Q: The target is an ACT domain-containing protein from Spirosomataceae.

Target sequence: MSATHLTEHWLQTVYQVVGQERLAFVSDIAQAIQQDETCRLADLHFETDGVQVRGRLTIRTLDARHLFDIPRRLRAVRGVVSVKKV

Starting minibinder: MSEIRKIRRFRKALRRFRRLLARYREAVRNGDDSARERAKADLKEQAFLIIRRFFRHNGSAERIKEMEVDVNDSSSGNLILSVRLEFEPEEEAQ

This is the structural model for those sequences.
């Protein structure tokens, strides 16, 4: 049996996001990450105090090229103030 | 479902959430612990529905394995809404 060349190795990264409070924020963040099949959310945790939203995202990607693109996608979401790789 | 009806459902749900949040803030100002706890329970339930609806609308809700919503008071008198989503991993051949 040959090596499993079709087996994909997911790269996992964690980001912290801070932004302006709005309930659509969570789903908009998720949508920005899941624009294609090469990036997947594994875990998403958001907290808000009614003014600021703070989130932590665990993201898996099949393609290292997307590691640069992920912060840019997140920063493009309306209301995002900062994105920091953990 | 038409896009107009989807938008109206989202807006209605968001208005209710904002009203519940206003009730929470009023209860905090008044020191009304019973009203505060009721608003927290309602906010938790409403937030759960809204967030699940947004994910369903975006077509990615099918991957949600677990969703937890918690509402906690903060020392500053503000509400802390915490949402945690765990997603199903893709179970592909190894």
């Amino acid at each position: 049996m040959s090596a499993t060349h079709l087996t994909e190795h997911w790269l996992q990264t964690v980001y912290q996001v801070v932004g302006q409070e709005r309930l659509a924020f969570v789903s908009d963040i998720a949508q920005a990450i899941q624009q294609d099949e090469t990036c997947r959310l594994a875990d998403l945790h958001f907290e808000t105090d009614g003014v600021q939203v703070r989130g932590r995202l665990t993201i898996r990607t099949l393609d290292a090229r997307h590691l640069f693109d992920i912060p840019r996608r997140l920063r493009a979401v309306r209301g995002v103030v900062s994105v920091k790789k953990v | 479902m038409s896009e107009i009806r989807k938008i109206r459902r989202f807006r209605k749900a968001l208005r209710r959430f904002r009203r519940l949040l206003a009730r929470y803030r009023e209860a905090v100002r008044n020191g009304d612990d019973s009203a505060r706890e009721r608003a927290k329970a309602d906010l938790k339930e409403q937030a759960f529905l809204i967030i699940r609806r947004f994910f369903r609308h975006n077509g990615s809700a099918e991957r949600i394995k677990e969703m937890e919503v918690d509402v906690n008071d903060s020392s500053s008198g503000n509400l802390i809404l915490s949402v945690r989503l765990e997603f199903e991993p893709e179970e592909e051949a190894q």

All structures and binding effects here come from computational prediction, and none is measured.

What does R63W+N78Y do to the binder?

A: Binder Arg63, in a loop, sits near the like charge of target Arg40, and Asn78, on the second strand, only grazes target Asp49. Predicted affinity increases, and this mutant becomes the template for further swaps. Trp63 lies against target Ala30, Gln31 and Gln34, while Tyr78 packs and hydrogen-bonds with Asp49. Less repulsion and more buried surface could both help, so neither swap gets sole credit.

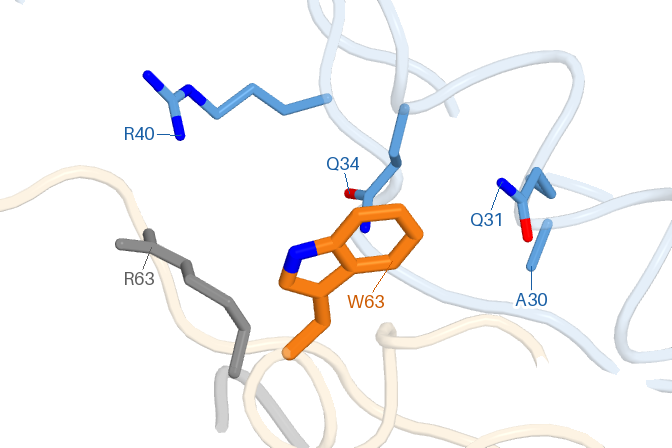
R63W beside target Ala30, Gln31, Gln34 and Arg40, with the old side chain gray, the new one orange and target residues blue. The close-ups each come from a single predicted structure, whose polar contacts are dashed; the text goes by what most predictions agree on, which may be fewer bonds.

Q: What about F54E?

A: Phe54, on the binder's second helix, rests on target Leu23 and Ala24. The mutant is predicted to bind more tightly and is the new template. Glu54 keeps both contacts and hydrogen-bonds to the Ala24 backbone, while binder Phe10 replaces Ile50 against Leu23. The carboxylate probably satisfies an exposed backbone NH, which a phenyl ring cannot do.

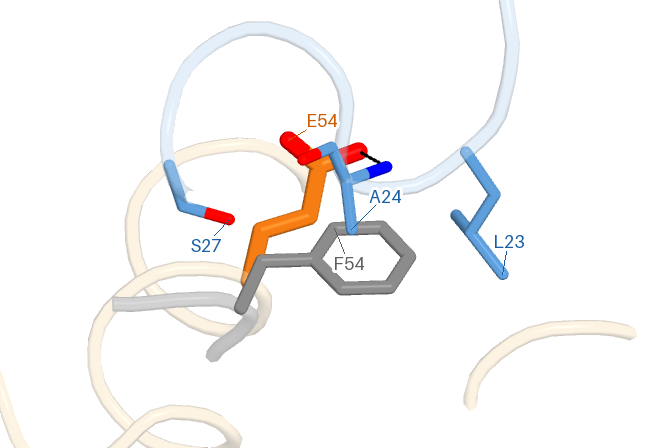
F54E with target Leu23, Ala24 and Ser27.

Q: How does F87L fare?

A: Phe87, on the binder's second strand, touches target Ala30 and Leu41 through Leu44, and forms a backbone hydrogen bond with Ala42. Predicted affinity decreases sharply. Leu87 keeps that bond but packs only on Leu41, suggesting that leucine is too small to cover this patch.

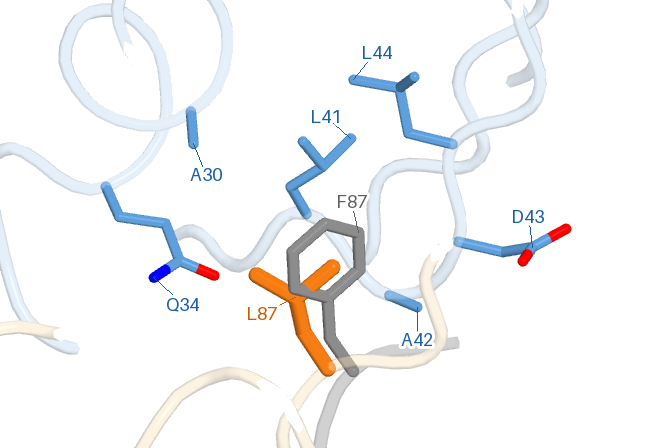
F87L with target Ala30, Gln34 and Leu41 through Leu44.

Q: And Y78R+E90N?

A: Binder Tyr78 hydrogen-bonds to target Asp49, and loop residue Glu90 leans on target Trp10. Predicted affinity is about the same, so the template stays. Arg78 finds no lasting partner, Asn90 just brushes target Arg40, and binder Asn58 gains a hydrogen bond to target Gln31. Either the lost contacts matter little or the new bond offsets them.

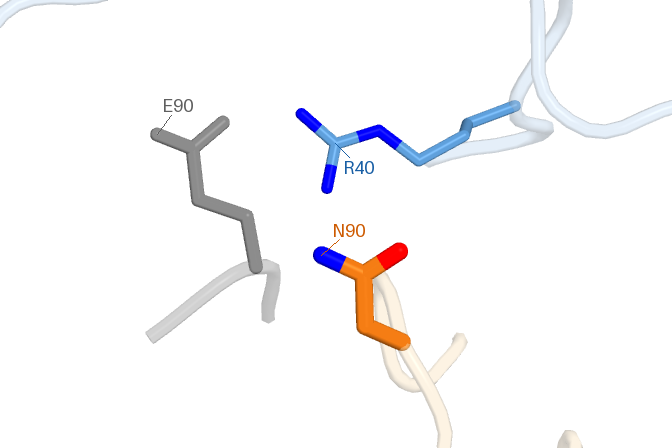
E90N near target Arg40, with the old binder laid onto the new pose.

Q: What happens with F55R?

A: Phe55, on the binder's second helix, sits against Val26, Ser27 and Ala30 of a target helix. The swap is predicted to be severely damaging. No reliable binding arrangement emerges, plausibly because a charged group is a poor fit for this largely nonpolar surface.

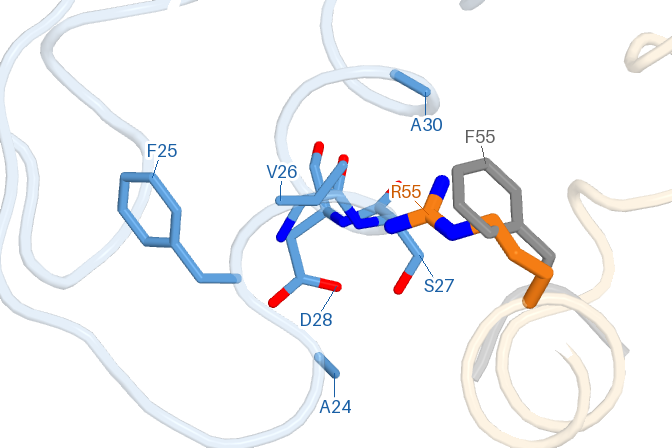
F55R laid onto the earlier design's pose, with target Ala24 through Asp28 and Ala30.

Q: What does L85N+P89Q do?

A: Binder Leu85 pairs backbone to backbone with target Leu44 and packs on it, while loop residue Pro89 has no stable contact. The mutant is predicted to bind far more weakly. The binder shifts: Asn85 bonds to the backbone of target Leu41, Gln89 stays free, and Glu54 and Tyr78 lose their hydrogen bonds. A polar amide may disturb the strand pairing, though removing the proline could also contribute.

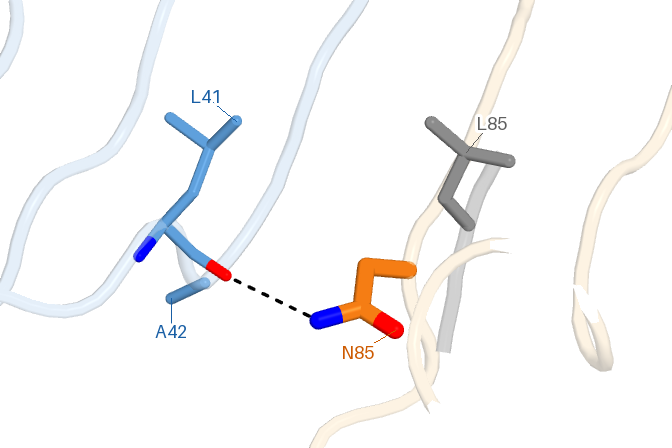
L85N near target Leu41 and Ala42, with the old binder laid onto the new pose.

Q: How about R84E+E90D?

A: Arg84, on the binder's strand, only skims target Leu44 and His45, and Glu90 rests on target Trp10. The pair is predicted to be tolerated, with no clear gain, and is not kept. Glu84 packs on His45 and Asp90 forms a salt bridge with target Arg40, but binder Ser82 loses its hydrogen bond to His45. These changes may simply balance.

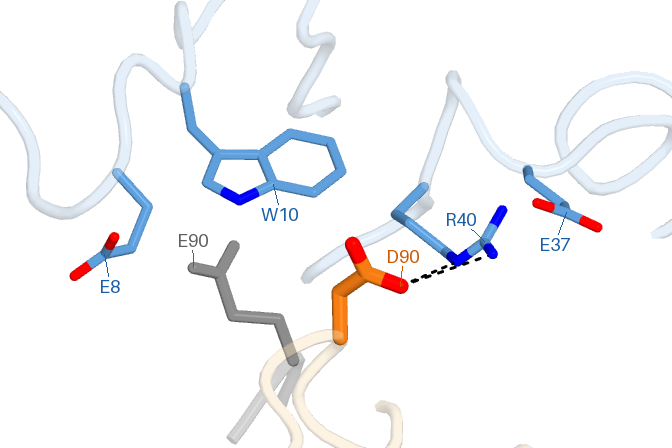
E90D with target Glu8, Trp10, Glu37 and Arg40.

Q: What is the effect of L81R?

A: Binder Leu81 packs on target Thr48 and pairs with its backbone. The swap is predicted to diminish binding greatly. The binder moves, leaving Arg81 in only faint contact with target His45 and Phe46 and breaking the hydrogen bonds of Glu54 and Tyr78. A nonpolar side chain here seems to help hold the strands in register.

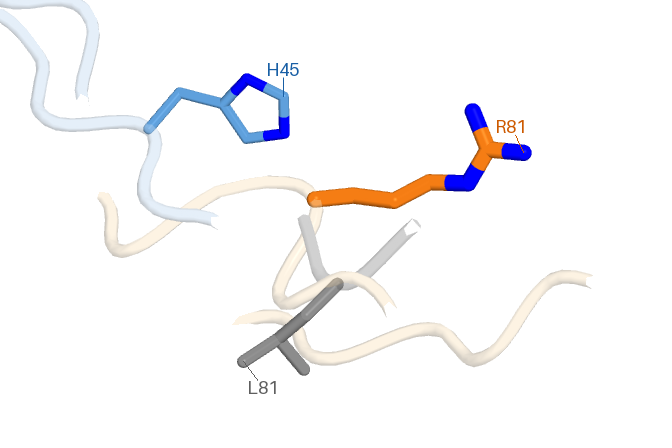
L81R near target His45, with the old binder laid onto the new pose.

Q: And S82Q+F87R?

A: Binder Ser82 hydrogen-bonds to target His45, and Phe87 covers the patch around target Leu41 and Leu44. Predicted affinity decreases steeply. In a displaced pose, Gln82 bonds to target Asp43 and Arg87 has no regular partner. Losing the ring is a likely cause, given F87L, but the part played by Gln82 is unresolved.

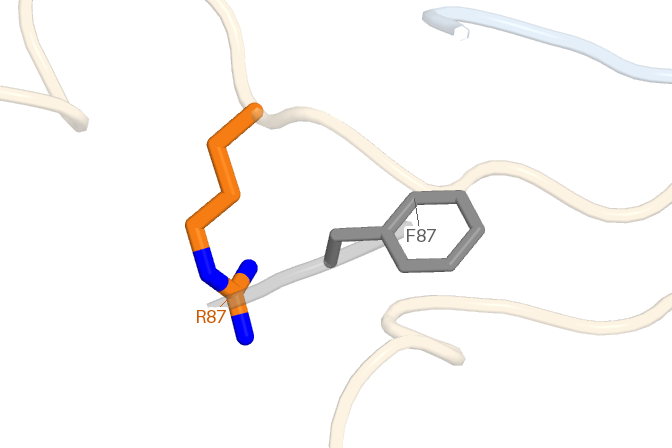
F87R, with the old binder laid onto the new pose and no target residue close enough to draw.

Q: How does Y78N+L81K turn out?

A: Binder Tyr78 engages target Asp49, and Leu81 lies on target Thr48. This mutant is predicted to bind much more weakly, and its placement is uncertain. Asn78 merely restores the starting residue, so suspicion falls on Lys81, another positive charge in place of the leucine.

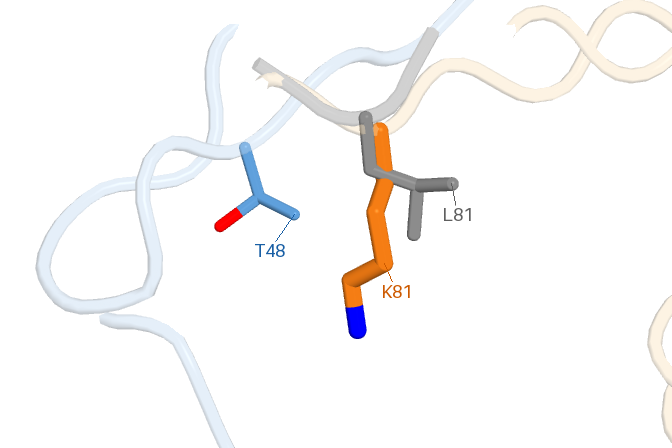
L81K beside target Thr48.

Q: What about I51L+F87Y?

A: Ile51, on the binder's second helix, hardly reaches target Phe46, while Phe87 spans target Ala30 and Leu41 through Leu44. The pair is predicted to be highly damaging. With no dependable pose, contacts cannot explain it. The added hydroxyl may not fit, or Leu51 may alter the binder's own packing.

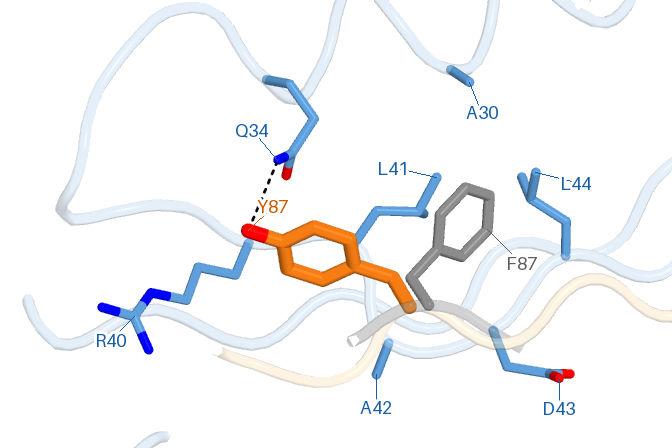
F87Y with target Ala30, Gln34 and Arg40 through Leu44.

Q: What does F55Y+P89I do?

A: Binder Phe55 contacts target Val26, Ser27 and Ala30, and Pro89 touches nothing consistently. Predicted affinity decreases by a wide margin. The binder repositions, with Ile89 reaching target Trp10, Ala42 and Arg60, but Tyr55 retains only Ala30 and Glu54 leaves target Ala24. Position 55 may dislike polar groups, as F55R suggests, although Ile89 could also favor the altered pose.

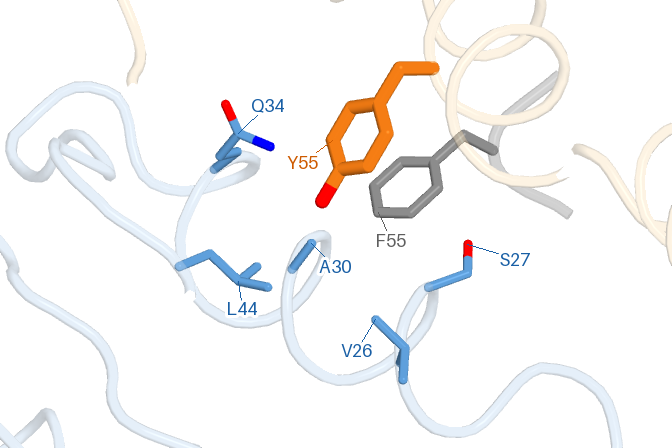
F55Y with target Val26, Ser27, Ala30, Gln34 and Leu44.

Q: And R9L+L85A?

A: Arg9, on the binder's first helix, makes no sustained target contact, and Leu85 pairs and packs with target Leu44. The combination is predicted to boost binding and becomes the template. Leu9 also stays off the target, while Ala85 keeps both interactions. Binder Asn58 gains a bond to the backbone of target Ser27, Trp63 leaves target Gln34, and Ser82 loses its bond to target His45. A smaller nonpolar residue at 85 may let the binder settle better, but an indirect effect of Leu9 remains possible.

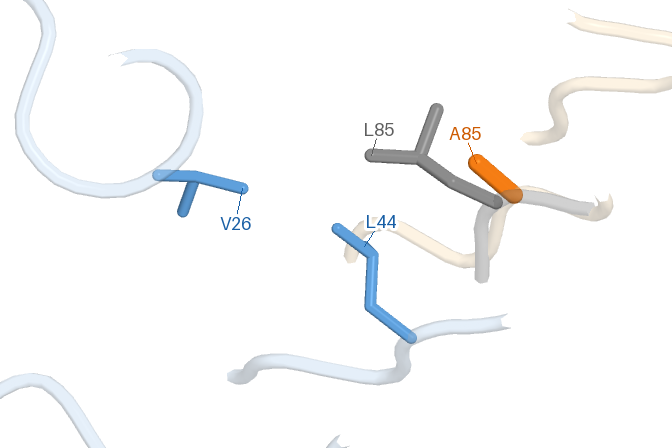
L85A with target Val26 and Leu44.

Q: How does L81R behave on this template?

A: Binder Leu81 still packs and pairs with target Thr48. The swap is again predicted to diminish binding severely. The pose changes, Arg81 holds no contact, and Tyr78 loses its bond to target Asp49, consistent with the leucine anchoring this end of the strand.

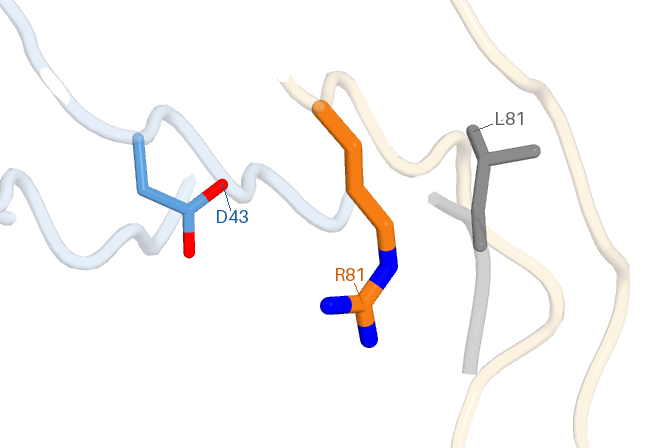
L81R near target Asp43, with the old binder laid onto the new pose.

Q: What about E54Q+L81R?

A: Binder Glu54 packs on target Ala24 and bonds to its backbone, while Leu81 sits on target Thr48. The mutant is predicted to bind far more weakly, with no convincing pose. L81R alone is enough for such a loss, so this says little about Gln54.

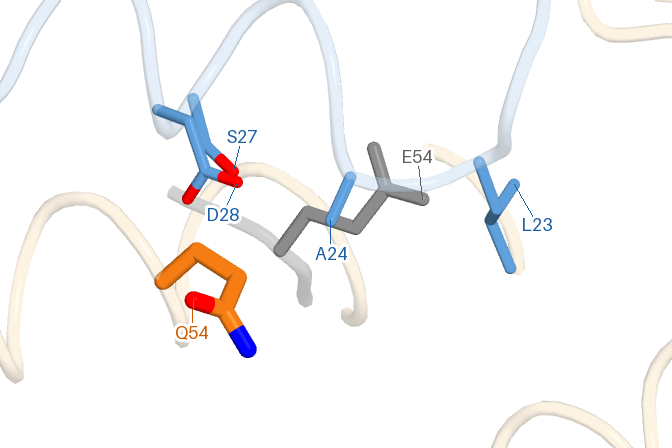
E54Q with target Leu23, Ala24, Ser27 and Asp28.

Q: And L81R+E86S?

A: Binder Leu81 contacts target Thr48, and Glu86, further along the strand, lightly touches target Ala42 and Asp43. Predicted affinity decreases drastically, and the complex cannot be placed with confidence. Removing an acid near Asp43 apparently does not make up for Arg81.

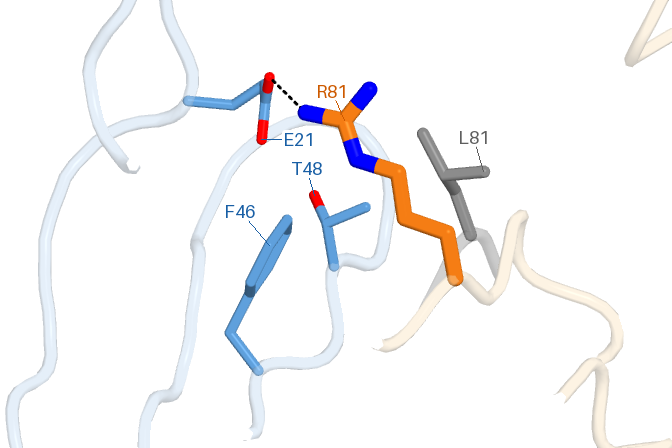
L81R with target Glu21, Phe46 and Thr48.

Q: What does E54Q do by itself?

A: Binder Glu54 hydrogen-bonds to the backbone of target Ala24. The swap is predicted to diminish binding, though less than L81R does. Gln54 still packs on Ala24 but loses the bond. The two side chains are similar in size, so the charged carboxylate probably matters as the stronger acceptor.

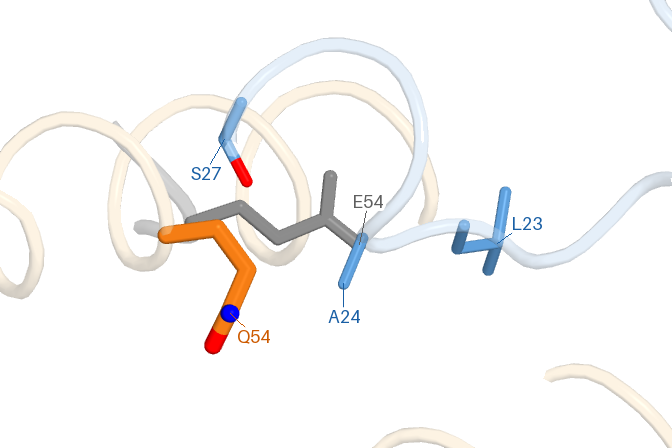
E54Q with target Leu23, Ala24 and Ser27.

Q: How does S82T fare?

A: In this template, binder Ser82 packs against target Glu47. The mutant is predicted to bind much more weakly. Thr82 makes only glancing contact with target His45, Phe46 and Glu47, and Tyr78 comes off target Asp49. This end of the strand seems to loosen, but the contacts do not show why one methyl group costs so much.

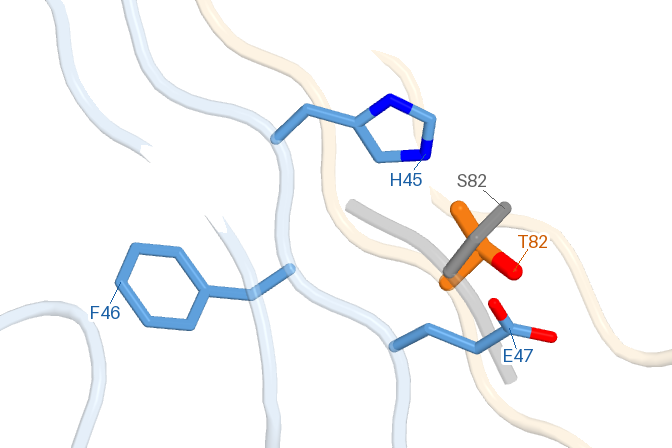
S82T with target His45, Phe46 and Glu47.

Q: And S82I?

A: The same binder serine, resting on target Glu47, is replaced. The swap is predicted to be tolerated, leaving affinity essentially level, and the template stands. Ile82 keeps the Glu47 contact, and binder Trp63 regains target Gln34. Isoleucine is larger than threonine and also beta-branched, so neither size nor branching alone explains the threonine result.

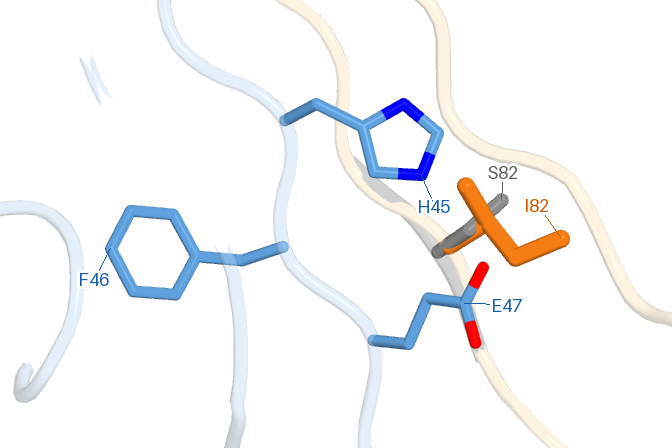
S82I with target His45, Phe46 and Glu47.

Q: Which design is best overall?

A: It is the template carrying R9L+F54E+R63W+N78Y+L85A, which has a confidently modelled interface and is predicted to bind far more tightly than the start.

Final sequence: MSEIRKIRLFRKALRRFRRLLARYREAVRNGDDSARERAKADLKEQAFLIIRREFRHNGSAEWIKEMEVDVNDSSSGYLILSVRAEFEPEEEAQ

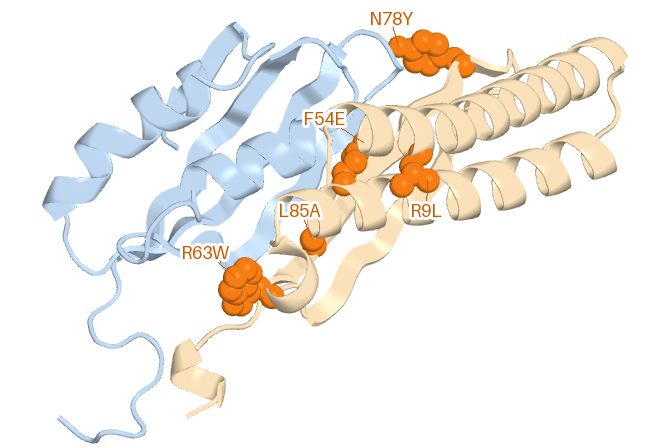
The whole final complex, with the target pale blue, the binder pale orange and side chains that differ from the start as orange spheres.

Q: What does this target want from a binder?

A: The predictions favor a strand that pairs with the target's own, with backbone hydrogen bonds from binder positions 81, 83, 85 and 87 to target Thr48, Phe46, Leu44 and Ala42. Along it they favor leucine at 81, a small nonpolar residue at 85 and phenylalanine at 87.

On the binder's helices, they favor Phe55 against target Val26, Ser27 and Ala30, a glutamate at 54 for the backbone of target Ala24, and nonpolar Phe10 and Leu14 over target Leu23. Trp63 and Tyr78 are predicted to be advantageous as a pair, though neither is shown to be essential. Binder positions 84 and 90 appear permissive, and 82 accepts serine or isoleucine.

The predictions argue against positive charge at binder positions 55 and 81, leucine at 87, glutamine at 54 and threonine at 82. On the weaker evidence of paired swaps, they also disfavor tyrosine at 55, asparagine at 85, and tyrosine or arginine at 87.